# Fitting a nanobody to a bacterial kinase

A protein surface that mixes nonpolar side chains, charges and loop backbone sets a binder a chemical problem: covering it sheds water, and any polar group buried along the way needs a new partner. Here the surface belongs to a kinase from Pseudomonadota, possibly a single domain of it, and the binder is a 112-residue nanobody. All structures and binding effects below come from computer prediction, not measurement.

Target: MQAHINPDHYLQTPQGIVWTEARGRQARARAYTDLEYALREAGEGGVLYLVCGIQGGGKTSWIRDNRSRLEDDAIFLDAALPRRRHRQRALDLAMAHRIPAVAVWIDVSLETALQRNQARPEGERVPVEAIRRVFAQLEPPMQVEGFARVDIVSAAVRLPDVESDRGVSGCQPPA

Starting nanobody: EVQLVESGGGLVQAGGSLRLSCVASGIDVELAQLAWYRQPPGNERDWVATIYNRKTFYADSVKGRFTVSRDNAKNTLYLQMNSLEPEDTATYYCWDYINKIWGQGTLVTVSS

Numbering is sequential along each chain, with no antibody scheme applied. Mutations are always in the nanobody, whose binding loops are CDR1, CDR2 and CDR3. Each variant is made from and compared with the baseline, the best design so far.

## 1. Tyr97Trp

Problem: Does Tyr97Trp disrupt the predicted association with the target?

Solution: No, predicted association is about the same. In CDR3, tyrosine lies against target Gly146 and hydrogen-bonds to the Phe147 backbone. Tryptophan gives up that bond but spreads over target Met95, Val144, Glu145 and Gly146, perhaps an even trade. Tyr97 stays.

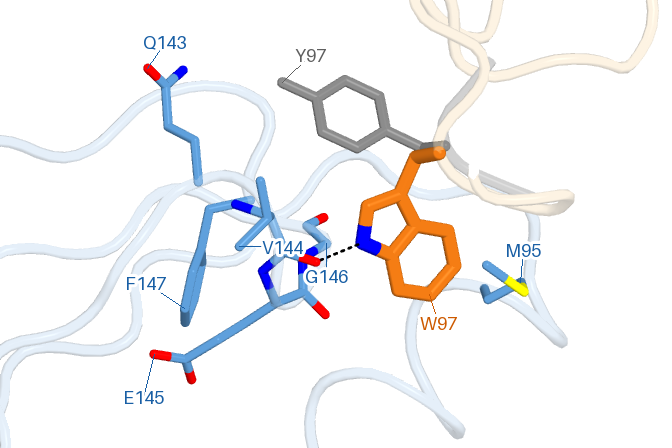
Tyr97Trp beside target Met95 and Gln143 to Phe147, with the old side chain gray, the new one orange and target residues blue. The close-ups each come from a single predicted structure, whose polar contacts are dashed; the text goes by what most predictions agree on, which may be fewer bonds.

## 2. Leu31Trp

Problem: Does Leu31Trp reduce predicted binding?

Solution: Yes, it reduces it sharply. Leu31 in CDR1 rests on target Arg98 and hydrogen-bonds to it through its own backbone. With tryptophan, no reliable complex emerges, possibly because the double ring is too bulky. Leu31 stays.

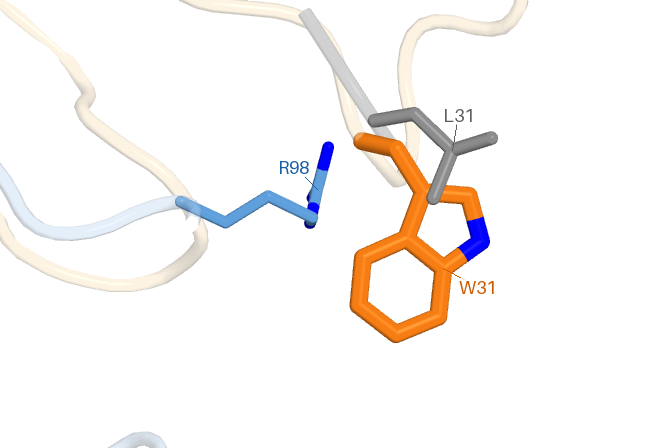
Leu31Trp near target Arg98, overlaid on the baseline pose.

## 3. Tyr52Glu

Problem: Does Tyr52Glu make a better or a worse binder?

Solution: A far worse one, by prediction. The CDR2 tyrosine covers target Arg98, Ile99 and Pro100, while the glutamate variant finds no convincing placement. A carboxylate is probably a poor substitute for a ring on this largely nonpolar patch, despite the nearby arginine. The mutation is dropped.

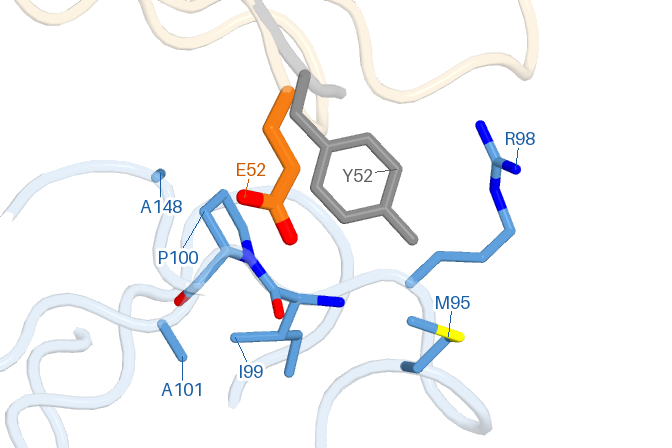
Tyr52Glu overlaid on the baseline pose, with target Met95, Arg98, Ile99 and Pro100.

## 4. Ile98Lys

Problem: Is Ile98Lys harmful or helpful?

Solution: Helpful, the prediction suggests. The CDR3 isoleucine touches target Met95, whereas lysine makes no lasting contact. Elsewhere, binder Tyr52 gains a hydrogen bond to the target's Met95 backbone and Tyr97 settles against target Phe147, though Leu31 loses its backbone bond to target Arg98. The benefit may therefore be indirect. Lys98 enters the baseline.

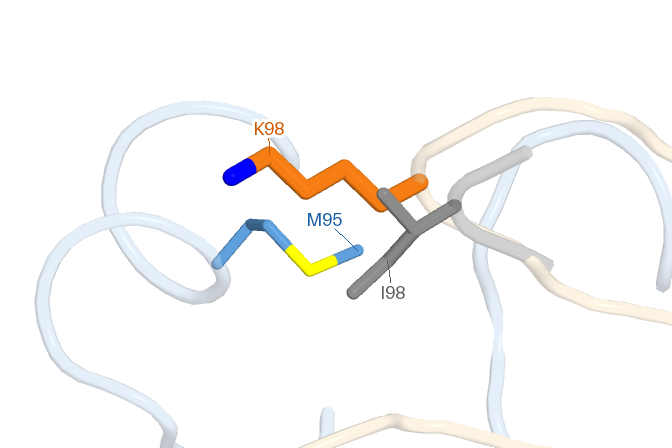
Ile98Lys beside target Met95.

## 5. Thr50Ile and Phe57Leu

Problem: Would ordering Thr50Ile with Phe57Leu give a better binder?

Solution: No, a much worse one is predicted. In CDR2, Thr50 touches target Ala148 and hydrogen-bonds to its backbone, while Phe57 spans target Pro100, Val102, Ala148 and Arg149. The variant has no dependable pose. Losing either the hydroxyl or the ring could be responsible, and neither mutation is kept.

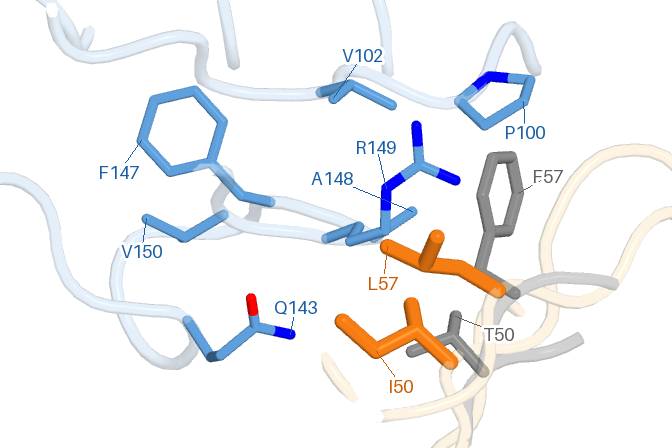
Thr50Ile and Phe57Leu overlaid on the baseline pose, near target Pro100, Val102, Ala148 and Arg149.

## 6. Leu31Phe

Problem: Does Leu31Phe weaken binding?

Solution: No, predicted binding looks unaffected. Phenylalanine leans on target Arg98 as leucine does. A single ring apparently fits where tryptophan's larger one may not, but it adds nothing, so Leu31 remains.

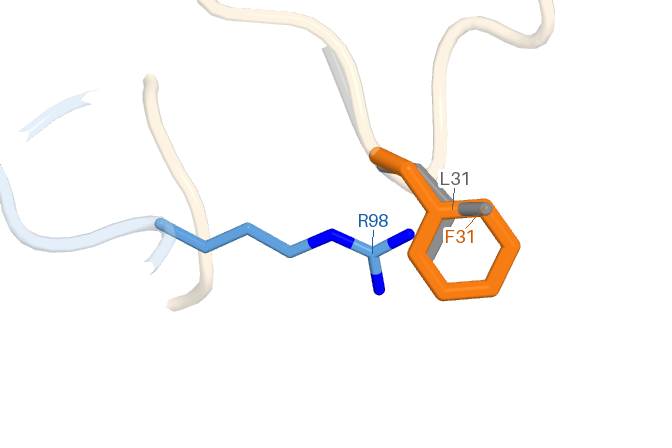
Leu31Phe beside target Arg98.

## 7. Lys55Tyr

Problem: Does Lys55Tyr disrupt association with the target?

Solution: Yes, predicted association is severely disrupted. Lys55 in CDR2 lies along target Gly45, Val47 and Pro100, and tyrosine leaves the complex unresolved. A flexible, positive chain may suit this spot, near target Glu44 and Glu71, better than a rigid ring. Lys55 stays.

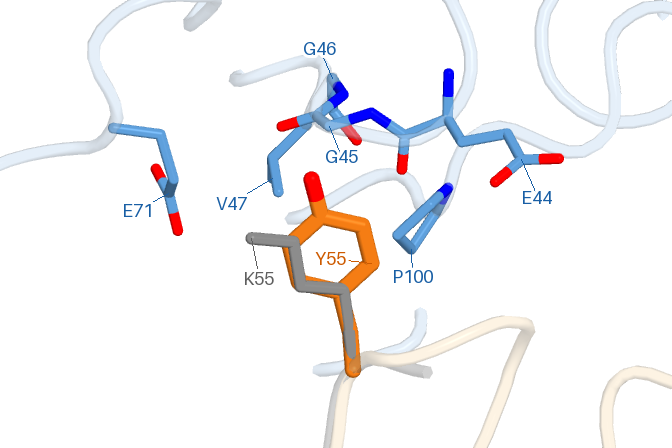
Lys55Tyr overlaid on the baseline pose, with target Glu44, Gly45, Val47, Glu71 and Pro100.

## 8. Gln33Arg and Phe57Leu

Problem: Does Gln33Arg with Phe57Leu reduce binding?

Solution: Yes, predicted binding falls steeply, and no trustworthy pose remains. Gln33 in CDR1 hydrogen-bonds to the target's Gly146 backbone, where arginine may be too long. Phe57Leu now appears in two badly weakened variants, which casts suspicion on it without isolating it. Both mutations are dropped.

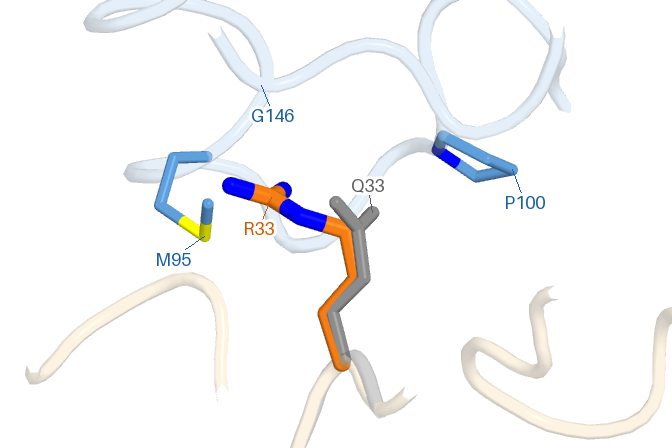
Gln33Arg overlaid on the baseline pose, with target Met95, Pro100 and Gly146.

## 9. Phe57Gly

Problem: Does Phe57Gly turn this into a better or a worse binder?

Solution: A far worse predicted binder, with no credible placement. Glycine removes the ring that covers target Pro100, Val102, Ala148 and Arg149, and it may also loosen CDR2. This single mutation shows that position 57 matters on its own. Phe57 stays.

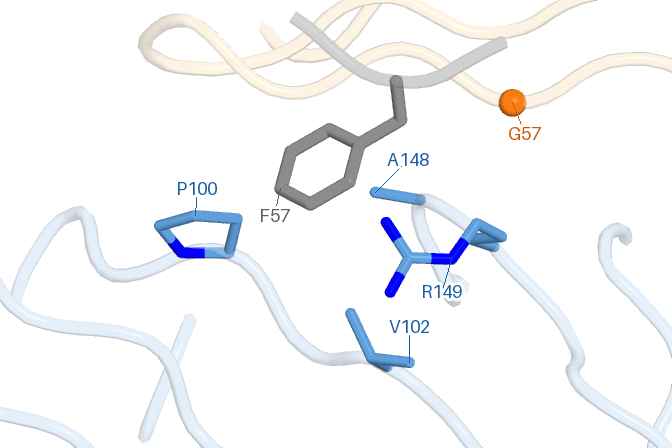
Phe57Gly with target Pro100, Val102, Ala148 and Arg149.

## 10. Tyr52Phe

Problem: Is Tyr52Phe harmful or helpful?

Solution: Helpful, according to the model. Removing the hydroxyl costs the hydrogen bond to the target's Met95 backbone, but the pose shifts and the ring now contacts target Met95 as well as Arg98, Ile99 and Pro100. Binder Gln33 also reaches that methionine. Closer packing seems to outweigh the bond. Phe52 joins the baseline.

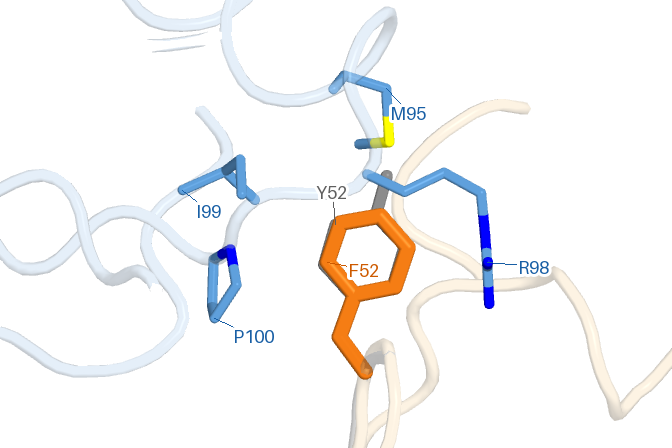
Tyr52Phe with target Met95, Arg98, Ile99 and Pro100, the old binder overlaid on the new pose.

## 11. Thr56Gln

Problem: Would ordering Thr56Gln give a better binder?

Solution: No, an equivalent one is expected. Although position 56 sits in CDR2 between two contact residues, neither threonine nor glutamine engages the target steadily. Thr56 stays.

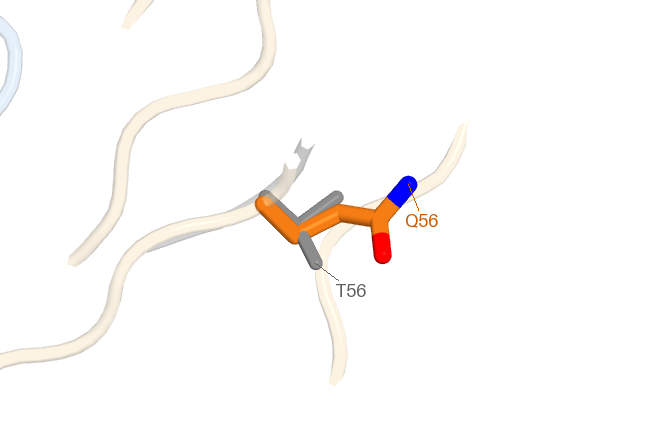
Thr56Gln, with no target residue close enough to draw.

## 12. Asn53Ser and Tyr97Ala

Problem: Does Asn53Ser with Tyr97Ala weaken binding?

Solution: No, it strengthens predicted binding. In CDR2, serine keeps asparagine's hydrogen bond to the target's Arg98 backbone and also nestles against that residue. Ala97 gives up tyrosine's contacts with target Gly146 and Phe147 and only grazes Met95. The pose shifts, and binder Lys98 meets target Met95. Smaller side chains may allow a closer fit, but the credit cannot be divided. Both enter the baseline.

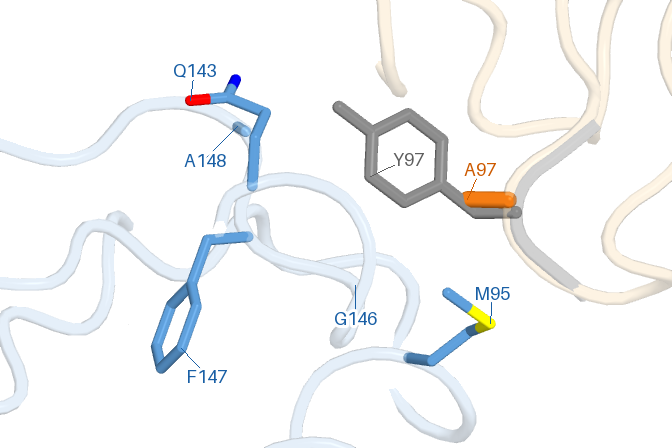
Tyr97Ala with target Met95, Gln143, Gly146, Phe147 and Ala148.

## 13. Lys98Asp

Problem: Does Lys98Asp disrupt association with the target?

Solution: Yes, predicted association is weaker. Aspartate still touches target Met95, and framework Arg70 no longer sits near the like-charged target Arg98, so the contacts do not explain the decline. Lysine's advantage over both isoleucine and aspartate may reflect a longer-range pull toward the target's acidic residues. Lys98 stays.

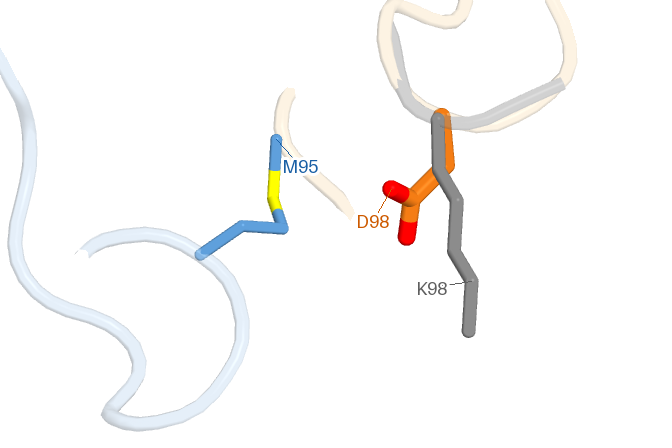
Lys98Asp beside target Met95.

## 14. Thr50Ile and Arg54Asn

Problem: Does Thr50Ile with Arg54Asn reduce binding?

Solution: Yes, the predicted reduction is large. Isoleucine still touches target Ala148 but cannot hydrogen-bond to its backbone, and Asn54 in CDR2 forfeits arginine's salt bridge with target Glu44. Binder Gln33, Tyr37 and Phe57 lose their packing with target Met95, Gln143 and Val102, respectively, though framework Trp47 gains a hydrogen bond to target Gln143. This variant alone cannot assign blame, and it is dropped.

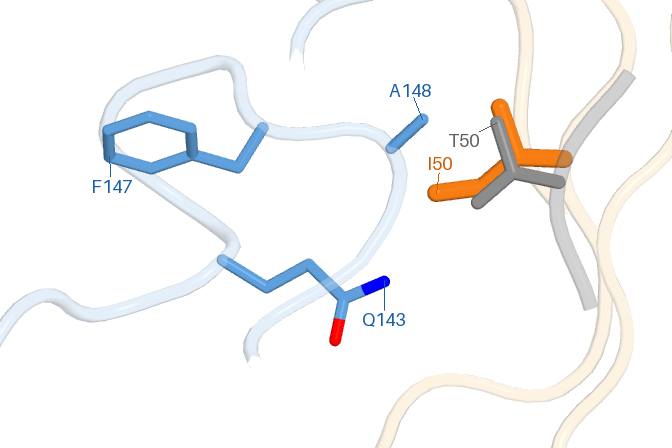
Thr50Ile with target Gln143, Phe147 and Ala148.

## 15. Phe52Ser

Problem: Does Phe52Ser make a better or a worse binder?

Solution: A worse one, as modelled. Serine keeps only the contact with target Pro100, and binder Glu30 and Ser53 lose their hydrogen bonds to target Arg98. A new salt bridge from Lys55 to target Glu71 does not compensate. The ring probably steadies its neighbors as well as covering the patch. Phe52 stays.

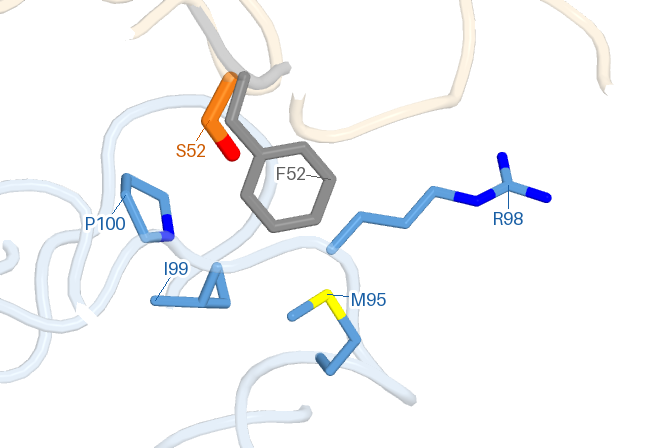
Phe52Ser with target Met95, Arg98, Ile99 and Pro100.

## 16. Glu30Lys and Phe57Asn

Problem: Is Glu30Lys with Phe57Asn harmful or helpful?

Solution: Very harmful, the prediction indicates. Glu30 in CDR1 hydrogen-bonds through its backbone to target Arg98, which lysine scarcely reaches. Asn57 trades the ring's broad packing for a hydrogen bond to target Arg149. The pose shifts, breaking Thr50's bond to target Ala148 and Gln33's contact with target Met95. Ring loss could suffice, given Phe57Gly, but charge reversal may contribute. Neither is kept.

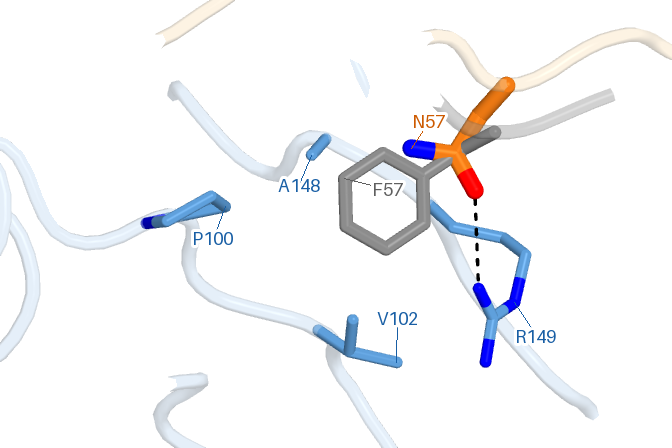
Phe57Asn with target Pro100, Val102, Ala148 and Arg149.

## 17. Arg54Asn

Problem: Would ordering Arg54Asn alone give a better binder?

Solution: No, a comparable one is predicted. Asparagine only brushes target Glu44, so the salt bridge appears dispensable. That points to Thr50Ile as the main cost in variant 14, plausibly through its lost hydrogen bond. Arg54 stays.

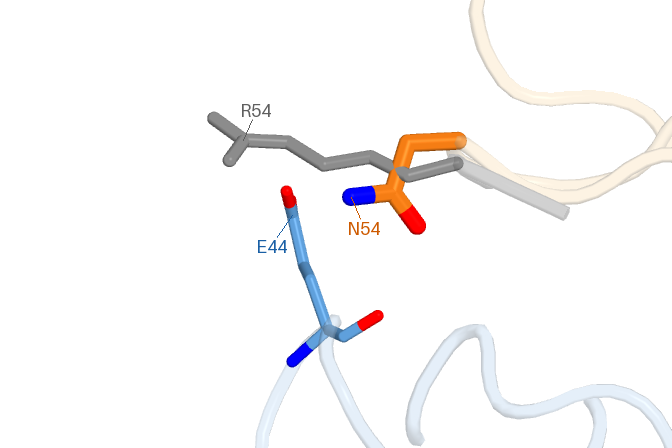
Arg54Asn beside target Glu44.

## 18. Phe52Tyr

Problem: Does Phe52Tyr weaken binding?

Solution: Yes, in the model it does. Tyrosine restores the hydrogen bond to the target's Met95 backbone, but both the ring and binder Gln33 lose their packing against that methionine. As in variant 10, the plain ring seems to fit better. Phe52 stays.

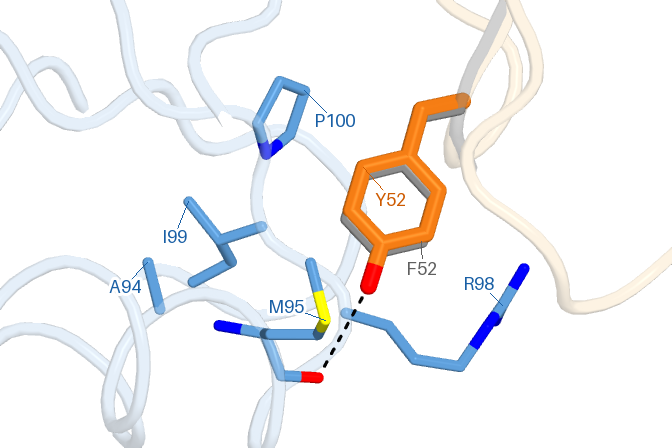
Phe52Tyr with target Ala94, Met95, Arg98, Ile99 and Pro100.

## What this target wants

The best design is variant 12, carrying Tyr52Phe, Asn53Ser, Tyr97Ala and Ile98Lys. Its interface is modelled with confidence, and its predicted binding is far better than the starting nanobody's.

Final nanobody: EVQLVESGGGLVQAGGSLRLSCVASGIDVELAQLAWYRQPPGNERDWVATIFSRKTFYADSVKGRFTVSRDNAKNTLYLQMNSLEPEDTATYYCWDAKNKIWGQGTLVTVSS

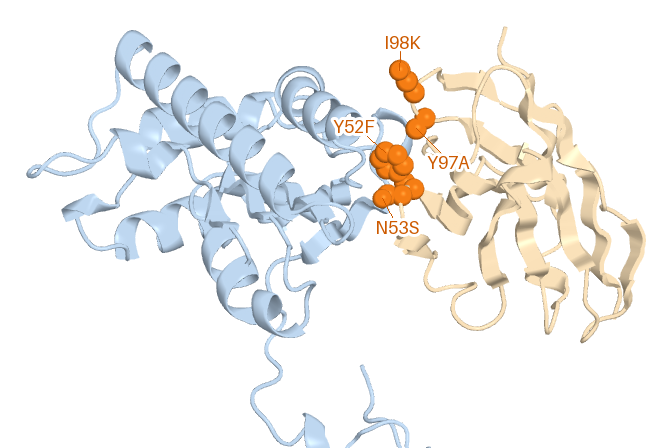
The final complex, with the target pale blue, the binder pale orange and side chains that differ from the start as orange spheres.

The predictions favor an interface carried by CDR2, with phenylalanines on either side of target Pro100. Phe52 also covers target Met95, Arg98 and Ile99, while Phe57 extends to target Val102, Ala148 and Arg149. Small polar residues, Thr50 and Ser53, bond to the target backbone at Ala148 and Arg98. Gln33 does the same at Gly146, though it is never tested alone.

Around this core, the models favor lysine at binder positions 55 and 98, and leucine or phenylalanine at 31. Positions 54 and 56 tolerate the polar substitutions tried, and 97 can be small, at least alongside Ser53.

The predictions argue against removing either central ring, adding a hydroxyl to Phe52, or placing tryptophan at 31, tyrosine at 55, aspartate at 98 and probably isoleucine at 50. An added hydrogen bond or salt bridge does not appear to repay lost packing on this surface.